Scientist: The target is a HeH/LEM domain from Streptococcus: MNKYRSTVDFTSRAEGVSCSEGQIVELDGAVANQINDKASEKFPDYAPFLELVERKKQTVADIKKALEEKGIDYPSKATKEELLALLVE

The starting nanobody, numbered sequentially along its chain, is: QWQLVESGGGLVQAGGSLRLSCTASGFTLSSYINAWYRQTAGNEREWVAFIHKRGRTNYAKSVKGRFTISRDNAKNTVYLQMNSLKPEDTAVYYCATLSPHLDEDNNFHWGQGTPVTVSS

Folding the sequences together gives this model.
Amino acid sequence: MNKYRSTVDFTSRAEGVSCSEGQIVELDGAVANQINDKASEKFPDYAPFLELVERKKQTVADIKKALEEKGIDYPSKATKEELLALLVE
Amino acid sequence: QWQLVESGGGLVQAGGSLRLSCTASGFTLSSYINAWYRQTAGNEREWVAFIHKRGRTNYAKSVKGRFTISRDNAKNTVYLQMNSLKPEDTAVYYCATLSPHLDEDNNFHWGQGTPVTVSS
């Protein structure tokens, strides 16, 4: 999950999110994009409602788990950068 | 019964100033986002400025540096100080309150409007 700052007080029942202005919330990037897309459509003058503050730091373990979920083999000695290159494939 | 009542509109020469007021009854303004909009004939309402519950403000590009939104919580009143007025600022000005809810309609409460005419 990434960290976002809310720019306004808002509620989004479909995503189960209710924020006060200035509140830091942790959300999956896809969820935050859905909220910001709806905000831009419905309240363009007030959008975006969520501003990225901190991207989730991926660990080597997180990257290996993602590769395994996709069925992608990887060297046991691969660096973080090498593992990330395999995920882009 | 929630009401917003605007006042302070009128005729002013270009380069002049006006201060608009919007007084709420039946609810507390500082519990919501307060905004000013304006509308010219044949056009949709255009956002001008807002003030958030905690006092953060934002402005449309066309008015930034000339207009100032403020709120007096004790008087339950929001203001728009309009300086360096231009003929293109001629419009009916509306006070609004807003509590954004992405899954519901009808998020705005509107006042009746106060007309402003800026002559060259």
């Amino acid at each position: 999950m990434n960290k976002y700052r809310s720019t306004v007080d808002f509620t989004s029942r479909a995503e189960g999110v209710s924020c006060s202005e200035g509140q830091i919330v942790e959300l999956d990037g896809a969820v935050a994009n859905q909220i910001n897309d709806k905000a831009s459509e419905k309240f363009p003058d007030y959008a975006p409602f969520l501003e990225l503050v901190e991207r989730k730091k991926q660990t080597v373990a997180d990257i290996k788990k993602a590769l395994e979920e996709k069925g992608i083999d990887y060297p046991s000695k691969a660096t973080k950068e090498e593992l990330l290159a395999l995920l882009v494939e | 019964q929630w009401q917003l009542v605007e006042s302070g509109g009128g005729l002013v020469q270009a380069g002049g100033s006006l201060r608009l007021s919007c007084t709420a009854s039946g609810f507390t303004l500082s519990s919501y986002i307060n905004a000013w909009y304006r509308q010219t004939a044949g056009n949709e309402r255009e956002w001008v400025a807002f003030i958030h519950k905690r006092g953060r403000t934002n402005y449309a590009k066309s008015v930034k540096g000339r207009f100032t939104i403020s709120r007096d919580n004790a008087k339950n009143t929001v203001y728009l100080q309009m300086n360096s007025l231009k003929p293109e600022d001629t419009a009916v000005y509306y006070c609004a309150t807003l509590s954004p809810h992405l899954d519901e309609d009808n998020n705005f409460h509107w006042g009746q409007g106060t007309p402003v005419t800026v002559s060259s």

Colleague: All structures and outcomes here are computed predictions, not experimental measurements.

Scientist: Does the binder mutation p.Glu104Asp help or harm binding?

Colleague: It is predicted to harm it. Glu104, in CDR3, forms a salt bridge with target Arg13 and a backbone hydrogen bond to target Lys42. Aspartate keeps the charge on a shorter side chain, but the variant has no reliable pose to explain the loss. The starting design remains our reference.

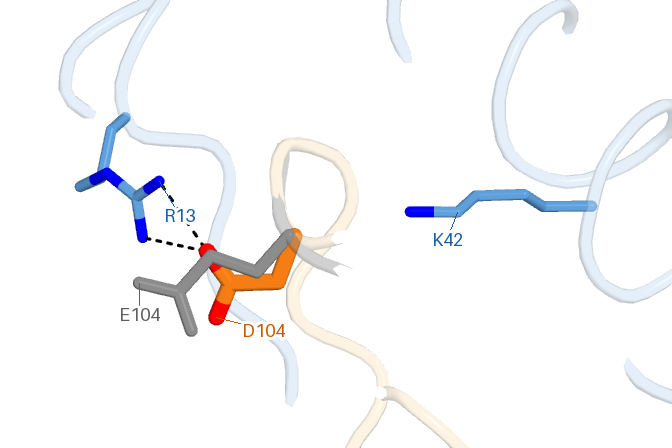
Binder p.Glu104Asp, with the old side chain gray, the new one orange, and target Arg13 and Lys42 blue. Throughout, dashed lines are the polar contacts of just the one model drawn; a bond that most other predictions lack is treated as absent in the text.

Scientist: If p.Asp103Gln were built, would it beat the reference?

Colleague: Probably not; it is predicted to fall far short. Asp103, in CDR3, pairs with target Lys38 and hydrogen-bonds to the backbone of target Arg13 and Ala14. Glutamine is longer and neutral, so it probably suits this helix start poorly. The variant cannot be placed confidently.

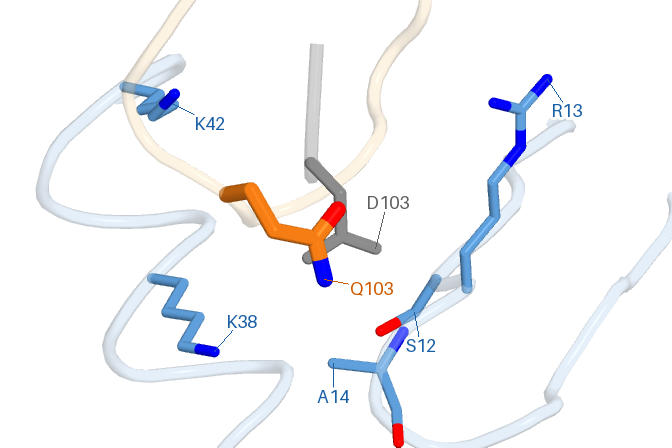
Binder p.Asp103Gln with target Arg13, Ala14 and Lys38.

Scientist: Which way does binding move with p.Asp103Met?

Colleague: Sharply downward in the prediction, again with an uncertain pose. Methionine offers neither aspartate's charge nor its hydrogen-bonding oxygens, suggesting that hydrophobic bulk cannot replace them.

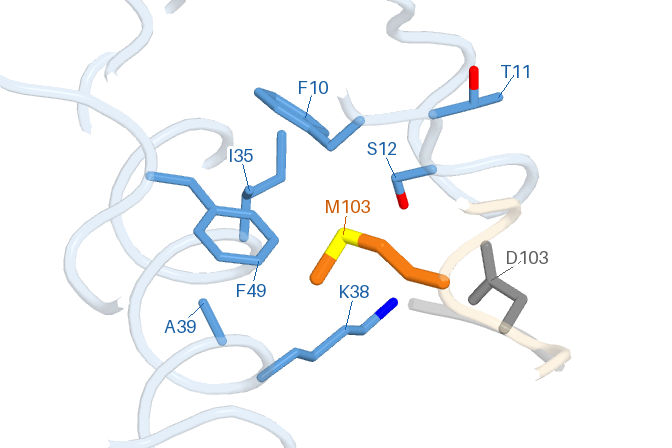
Binder p.Asp103Met with target Ser12, Ile35 and Lys38.

Scientist: What is the expected effect of p.Phe50His?

Colleague: It should enhance binding, and this variant becomes the reference. Either CDR2 ring rests against target Tyr46, which binder Ile33 now touches too. Target Glu21 trades its bonds with binder His52 and Arg56 for hydrogen bonds to the backbone of binder Lys53 and Arg54, and His52 leaves target Val8. The smaller, more polar ring may let the loop settle differently.

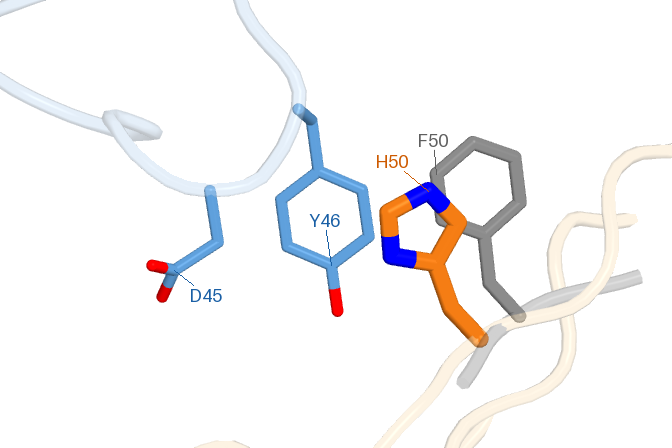
Binder p.Phe50His with target Asp45 and Tyr46.

Scientist: What does p.His50Glu do to affinity?

Colleague: It lowers predicted affinity, so His50 stays. Glutamate still touches target Tyr46, but target Glu21 loses the new backbone bonds and regains its salt bridge with binder Arg56. A negative charge near target Asp45 may be unfavorable.

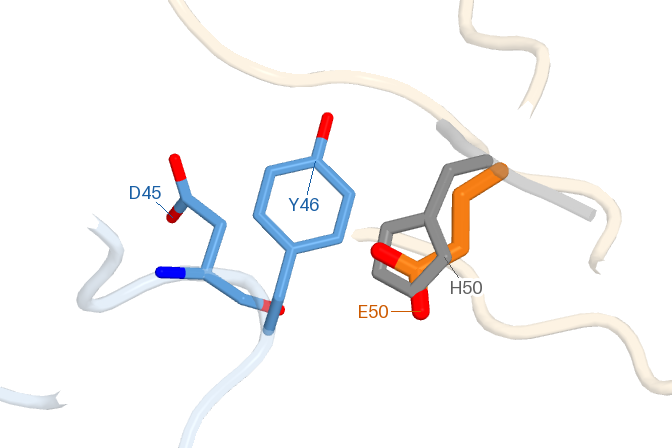
Binder p.His50Glu with target Asp45 and Tyr46.

Scientist: Should p.Arg54Lys bind any worse or better than the reference?

Colleague: About the same, by prediction, so Arg54 stays. Lysine at this CDR2 position still touches target Glu21 and bonds to its backbone, although the bond from the binder's own backbone goes. The two long, positive side chains seem interchangeable.

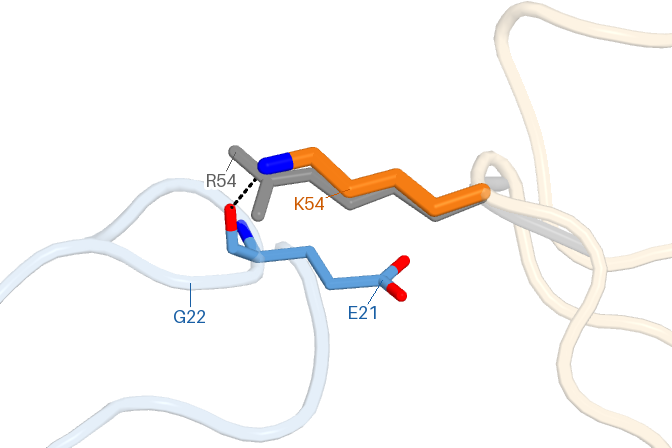
Binder p.Arg54Lys with target Glu21 and Gly22.

Scientist: Tell me plainly whether p.Leu102Phe helps or harms.

Colleague: It harms predicted binding greatly. Leu102, in CDR3, nestles among target Phe10, Ser12, Ile35, Lys38, Ala39, Phe43 and Phe49, while its backbone bonds to target Thr11 and Lys42. No dependable pose emerges with phenylalanine, whose rigid ring may be too large for this mostly hydrophobic pocket.

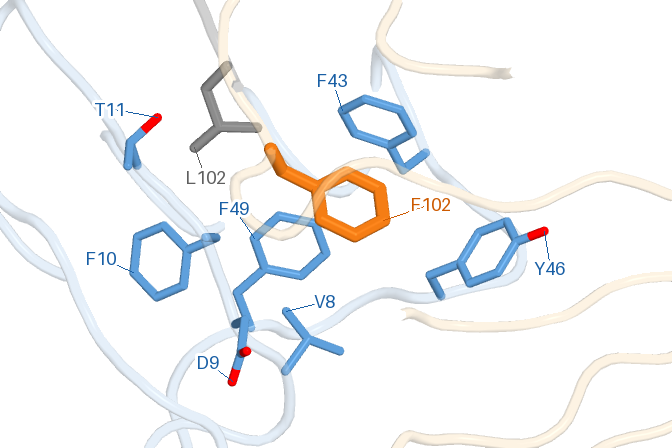
Binder p.Leu102Phe laid onto the reference pose, with target Phe10, Phe43 and Phe49.

Scientist: Would a p.Asp103Ile variant outdo the reference?

Colleague: Probably not; its modelled binding is far worse and its placement uncertain. Branched, nonpolar isoleucine cannot reproduce aspartate's bonds to target Lys38 and the backbone of target Arg13 and Ala14. Every replacement tried points to a need for that short acid.

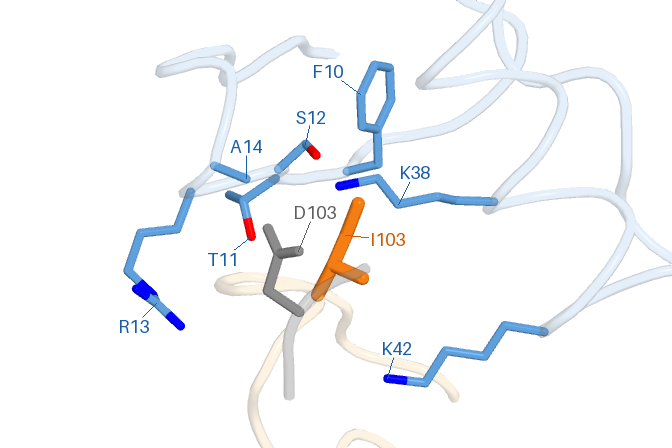
Binder p.Asp103Ile laid onto the reference pose, with target Arg13, Ala14 and Lys38.

Scientist: In which direction does p.Glu104Ser take binding?

Colleague: Nowhere; the prediction stays flat, and Glu104 is kept. In this reference it bonds to target Lys42 only through its backbone, as serine does. Binder Arg54 loses its bond to target Glu21's backbone, while binder Asp103 no longer sits near the like-charged target Glu15. Glutamate's charge seems dispensable, leaving aspartate's earlier penalty unexplained.

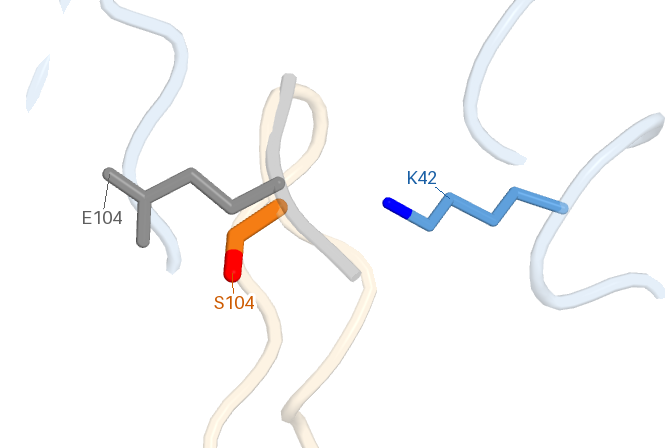
Binder p.Glu104Ser with target Lys42.

Scientist: What effect should I expect from p.Arg56Tyr?

Colleague: It is expected to diminish binding greatly, with no trustworthy pose. Arg56, in CDR2, only grazes target Thr7 in the reference, so its contacts do not explain so large a loss.

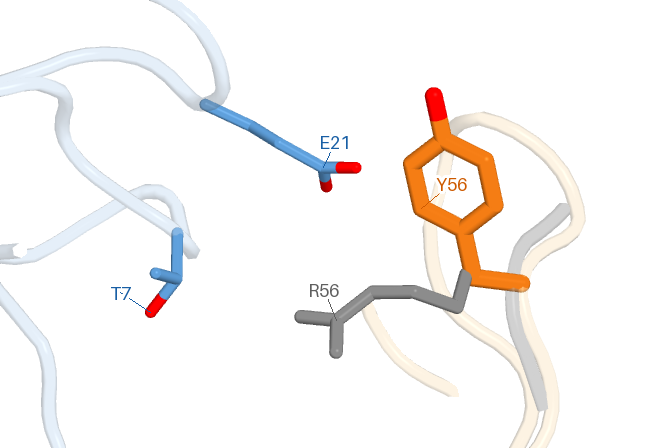
Binder p.Arg56Tyr laid onto the reference pose, with target Thr7 and Glu21.

Scientist: How does affinity respond to p.Phe108Tyr?

Colleague: Computed affinity holds steady, so Phe108 stays. Both rings lie against target Phe43 from CDR3, and the added hydroxyl appears to contribute little.

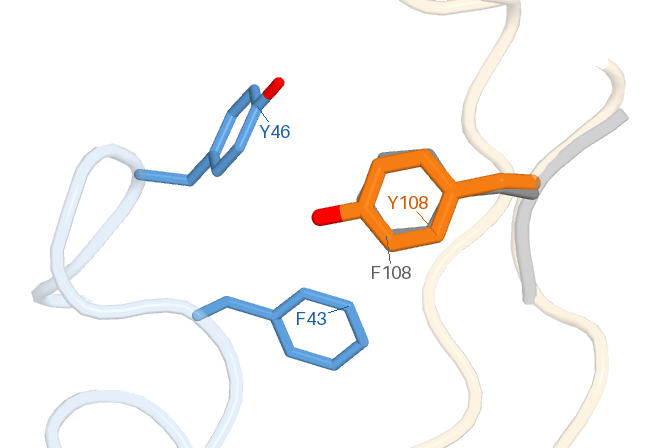
Binder p.Phe108Tyr with target Phe43 and Tyr46.

Scientist: Should p.Leu102Asp bind worse or better than the reference?

Colleague: Far worse, the prediction says, and its pose is unresolved. Burying a charge among target Ile35, Phe43 and Phe49 is probably costly, and leucine's hydrophobic packing would be forfeited.

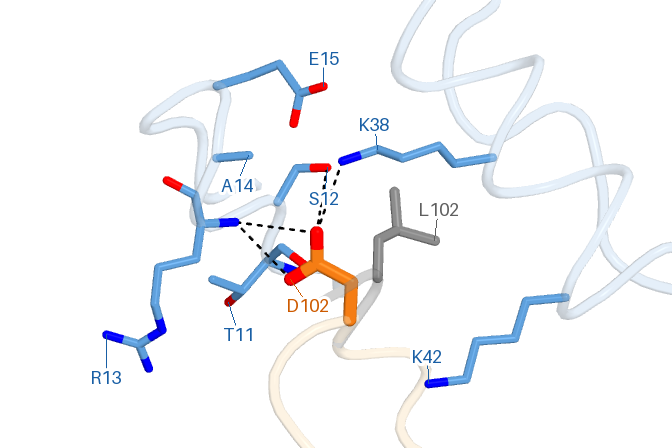
Binder p.Leu102Asp with target Thr11, Ser12, Lys38 and Lys42.

Scientist: Does p.Lys53Asn help or harm?

Colleague: Neither, really, as modelled, so Lys53 stays. Its salt bridge from CDR2 to target Asp9 becomes a hydrogen bond. Binder Arg54 gives up its hydrogen bonds with target Glu21 and pairs with Asp9, which may compensate.

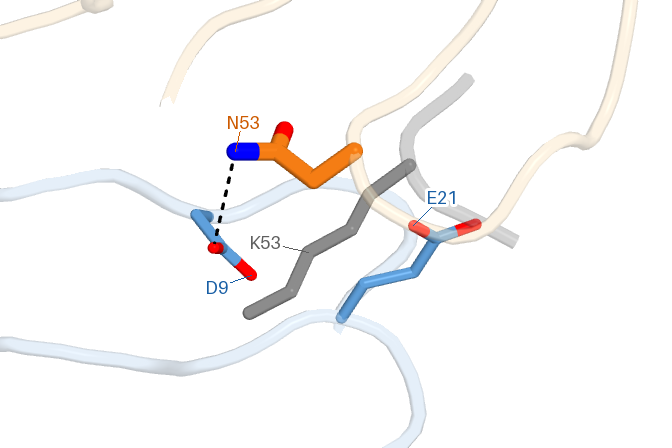
Binder p.Lys53Asn with target Asp9 and Glu21.

Scientist: Assuming p.Leu98Asn were built, would it beat the reference?

Colleague: Probably not; it is expected to fall far short. Like leucine, asparagine at this CDR3 position touches target Phe43 and Tyr46, but a polar amide likely suits those rings poorly. Among other shifts, the binder's framework Tyr37 loses its hydrogen bond to target Tyr46.

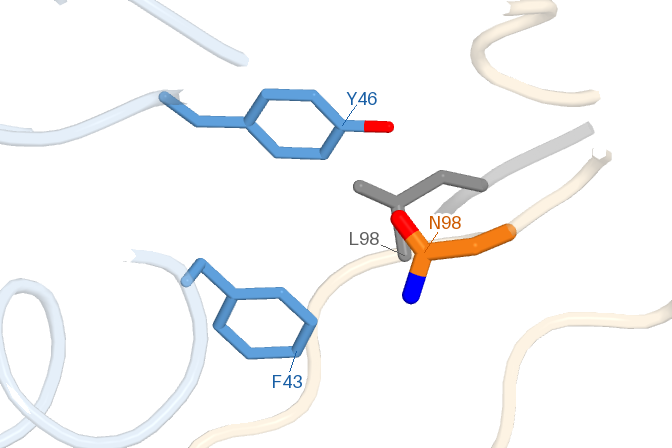
Binder p.Leu98Asn with target Phe43 and Tyr46.

Scientist: Where does binding go with p.Phe108Trp?

Colleague: Steeply downward, as computed. Tryptophan loses the contact with target Phe43 and finds no lasting substitute. Binder Tyr37 and Trp47 also lose their contacts with target Tyr46 and Asp45, respectively, as binder Ile33 and His52 move onto that patch. The larger ring may push the interface out of register.

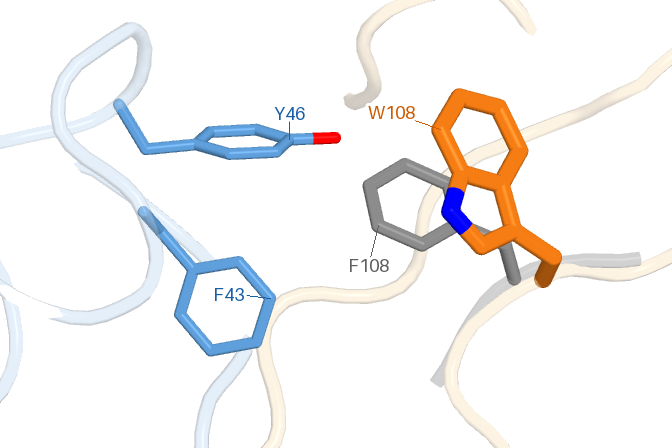
Binder p.Phe108Trp with target Phe43 and Tyr46.

Scientist: Briefly, what is the expected effect of p.Arg54Trp?

Colleague: Essentially none is expected, so the reference stands. Tryptophan still touches target Glu21 and bonds to it through the binder backbone, though the bond to Glu21's backbone goes. Binder Arg56 gains a salt bridge with target Glu51. Position 54 apparently needs no charge here.

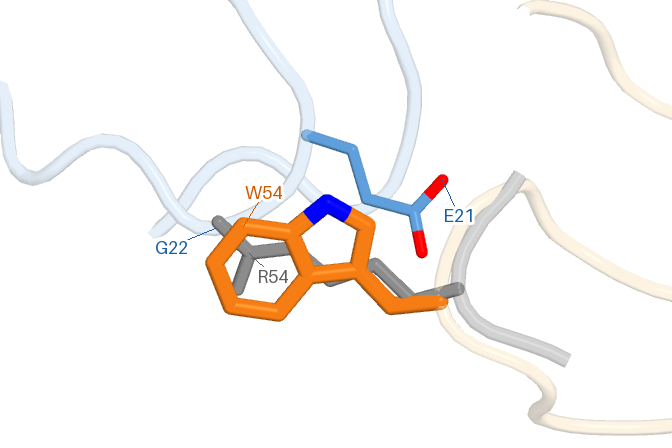
Binder p.Arg54Trp with target Glu21 and Gly22.

Scientist: What does p.Pro100Leu do to affinity?

Colleague: It raises predicted affinity greatly, giving a new reference. Pro100, in CDR3, touches target Phe43 and Phe49 and shares a backbone hydrogen bond with target Thr11. Leucine keeps these and also reaches target Val8, Phe10 and Tyr46, probably filling the hydrophobic surface more completely. Binder Arg54 and Arg56 gain salt bridges with target Asp9 and Glu21, respectively, while the CDR2 backbone bonds to Glu21 go. Binder His52 replaces Ile33 against target Val8.

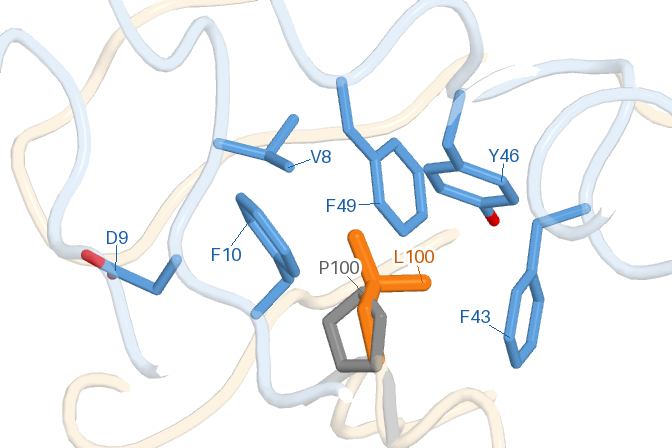
Binder p.Pro100Leu with target Val8, Phe10, Phe43, Tyr46 and Phe49.

Scientist: Which design is best overall?

Colleague: The one carrying p.Phe50His and p.Pro100Leu, predicted to bind far better than the start, with a confidently modelled interface: QWQLVESGGGLVQAGGSLRLSCTASGFTLSSYINAWYRQTAGNEREWVAHIHKRGRTNYAKSVKGRFTISRDNAKNTVYLQMNSLKPEDTAVYYCATLSLHLDEDNNFHWGQGTPVTVSS

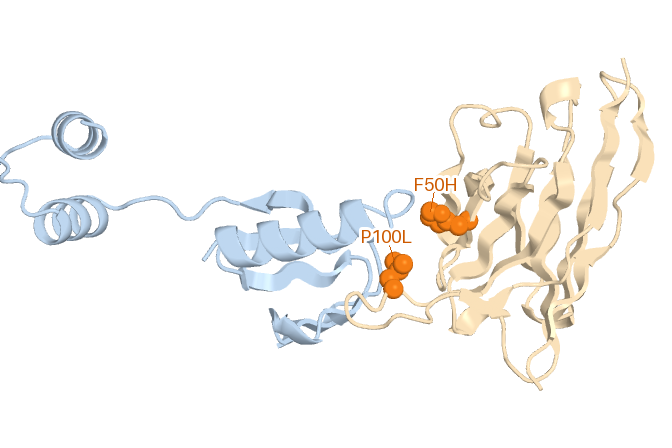
The final complex, with the target pale blue, the binder pale orange, and its changed His50 and Leu100 side chains as orange spheres.

Scientist: So what does this target want from a binder?

Colleague: The predictions favor a CDR3 that pairs its backbone with target Thr11 and sets well-fitted hydrophobic side chains against target Phe43, Tyr46 and Phe49. That means leucine at binder positions 98, 100 and 102, and phenylalanine or tyrosine at 108. They also favor binder Asp103 beside target Lys38 and the helix start, and binder His50 against target Tyr46.

Binder positions 53 and 54 tolerate the substitutions tried, and 104 accepts serine but not aspartate. The predictions argue against replacing binder Asp103, putting polar residues at 98 or 102, adding bulk with phenylalanine at 102 or tryptophan at 108, and placing glutamate at 50 or tyrosine at 56.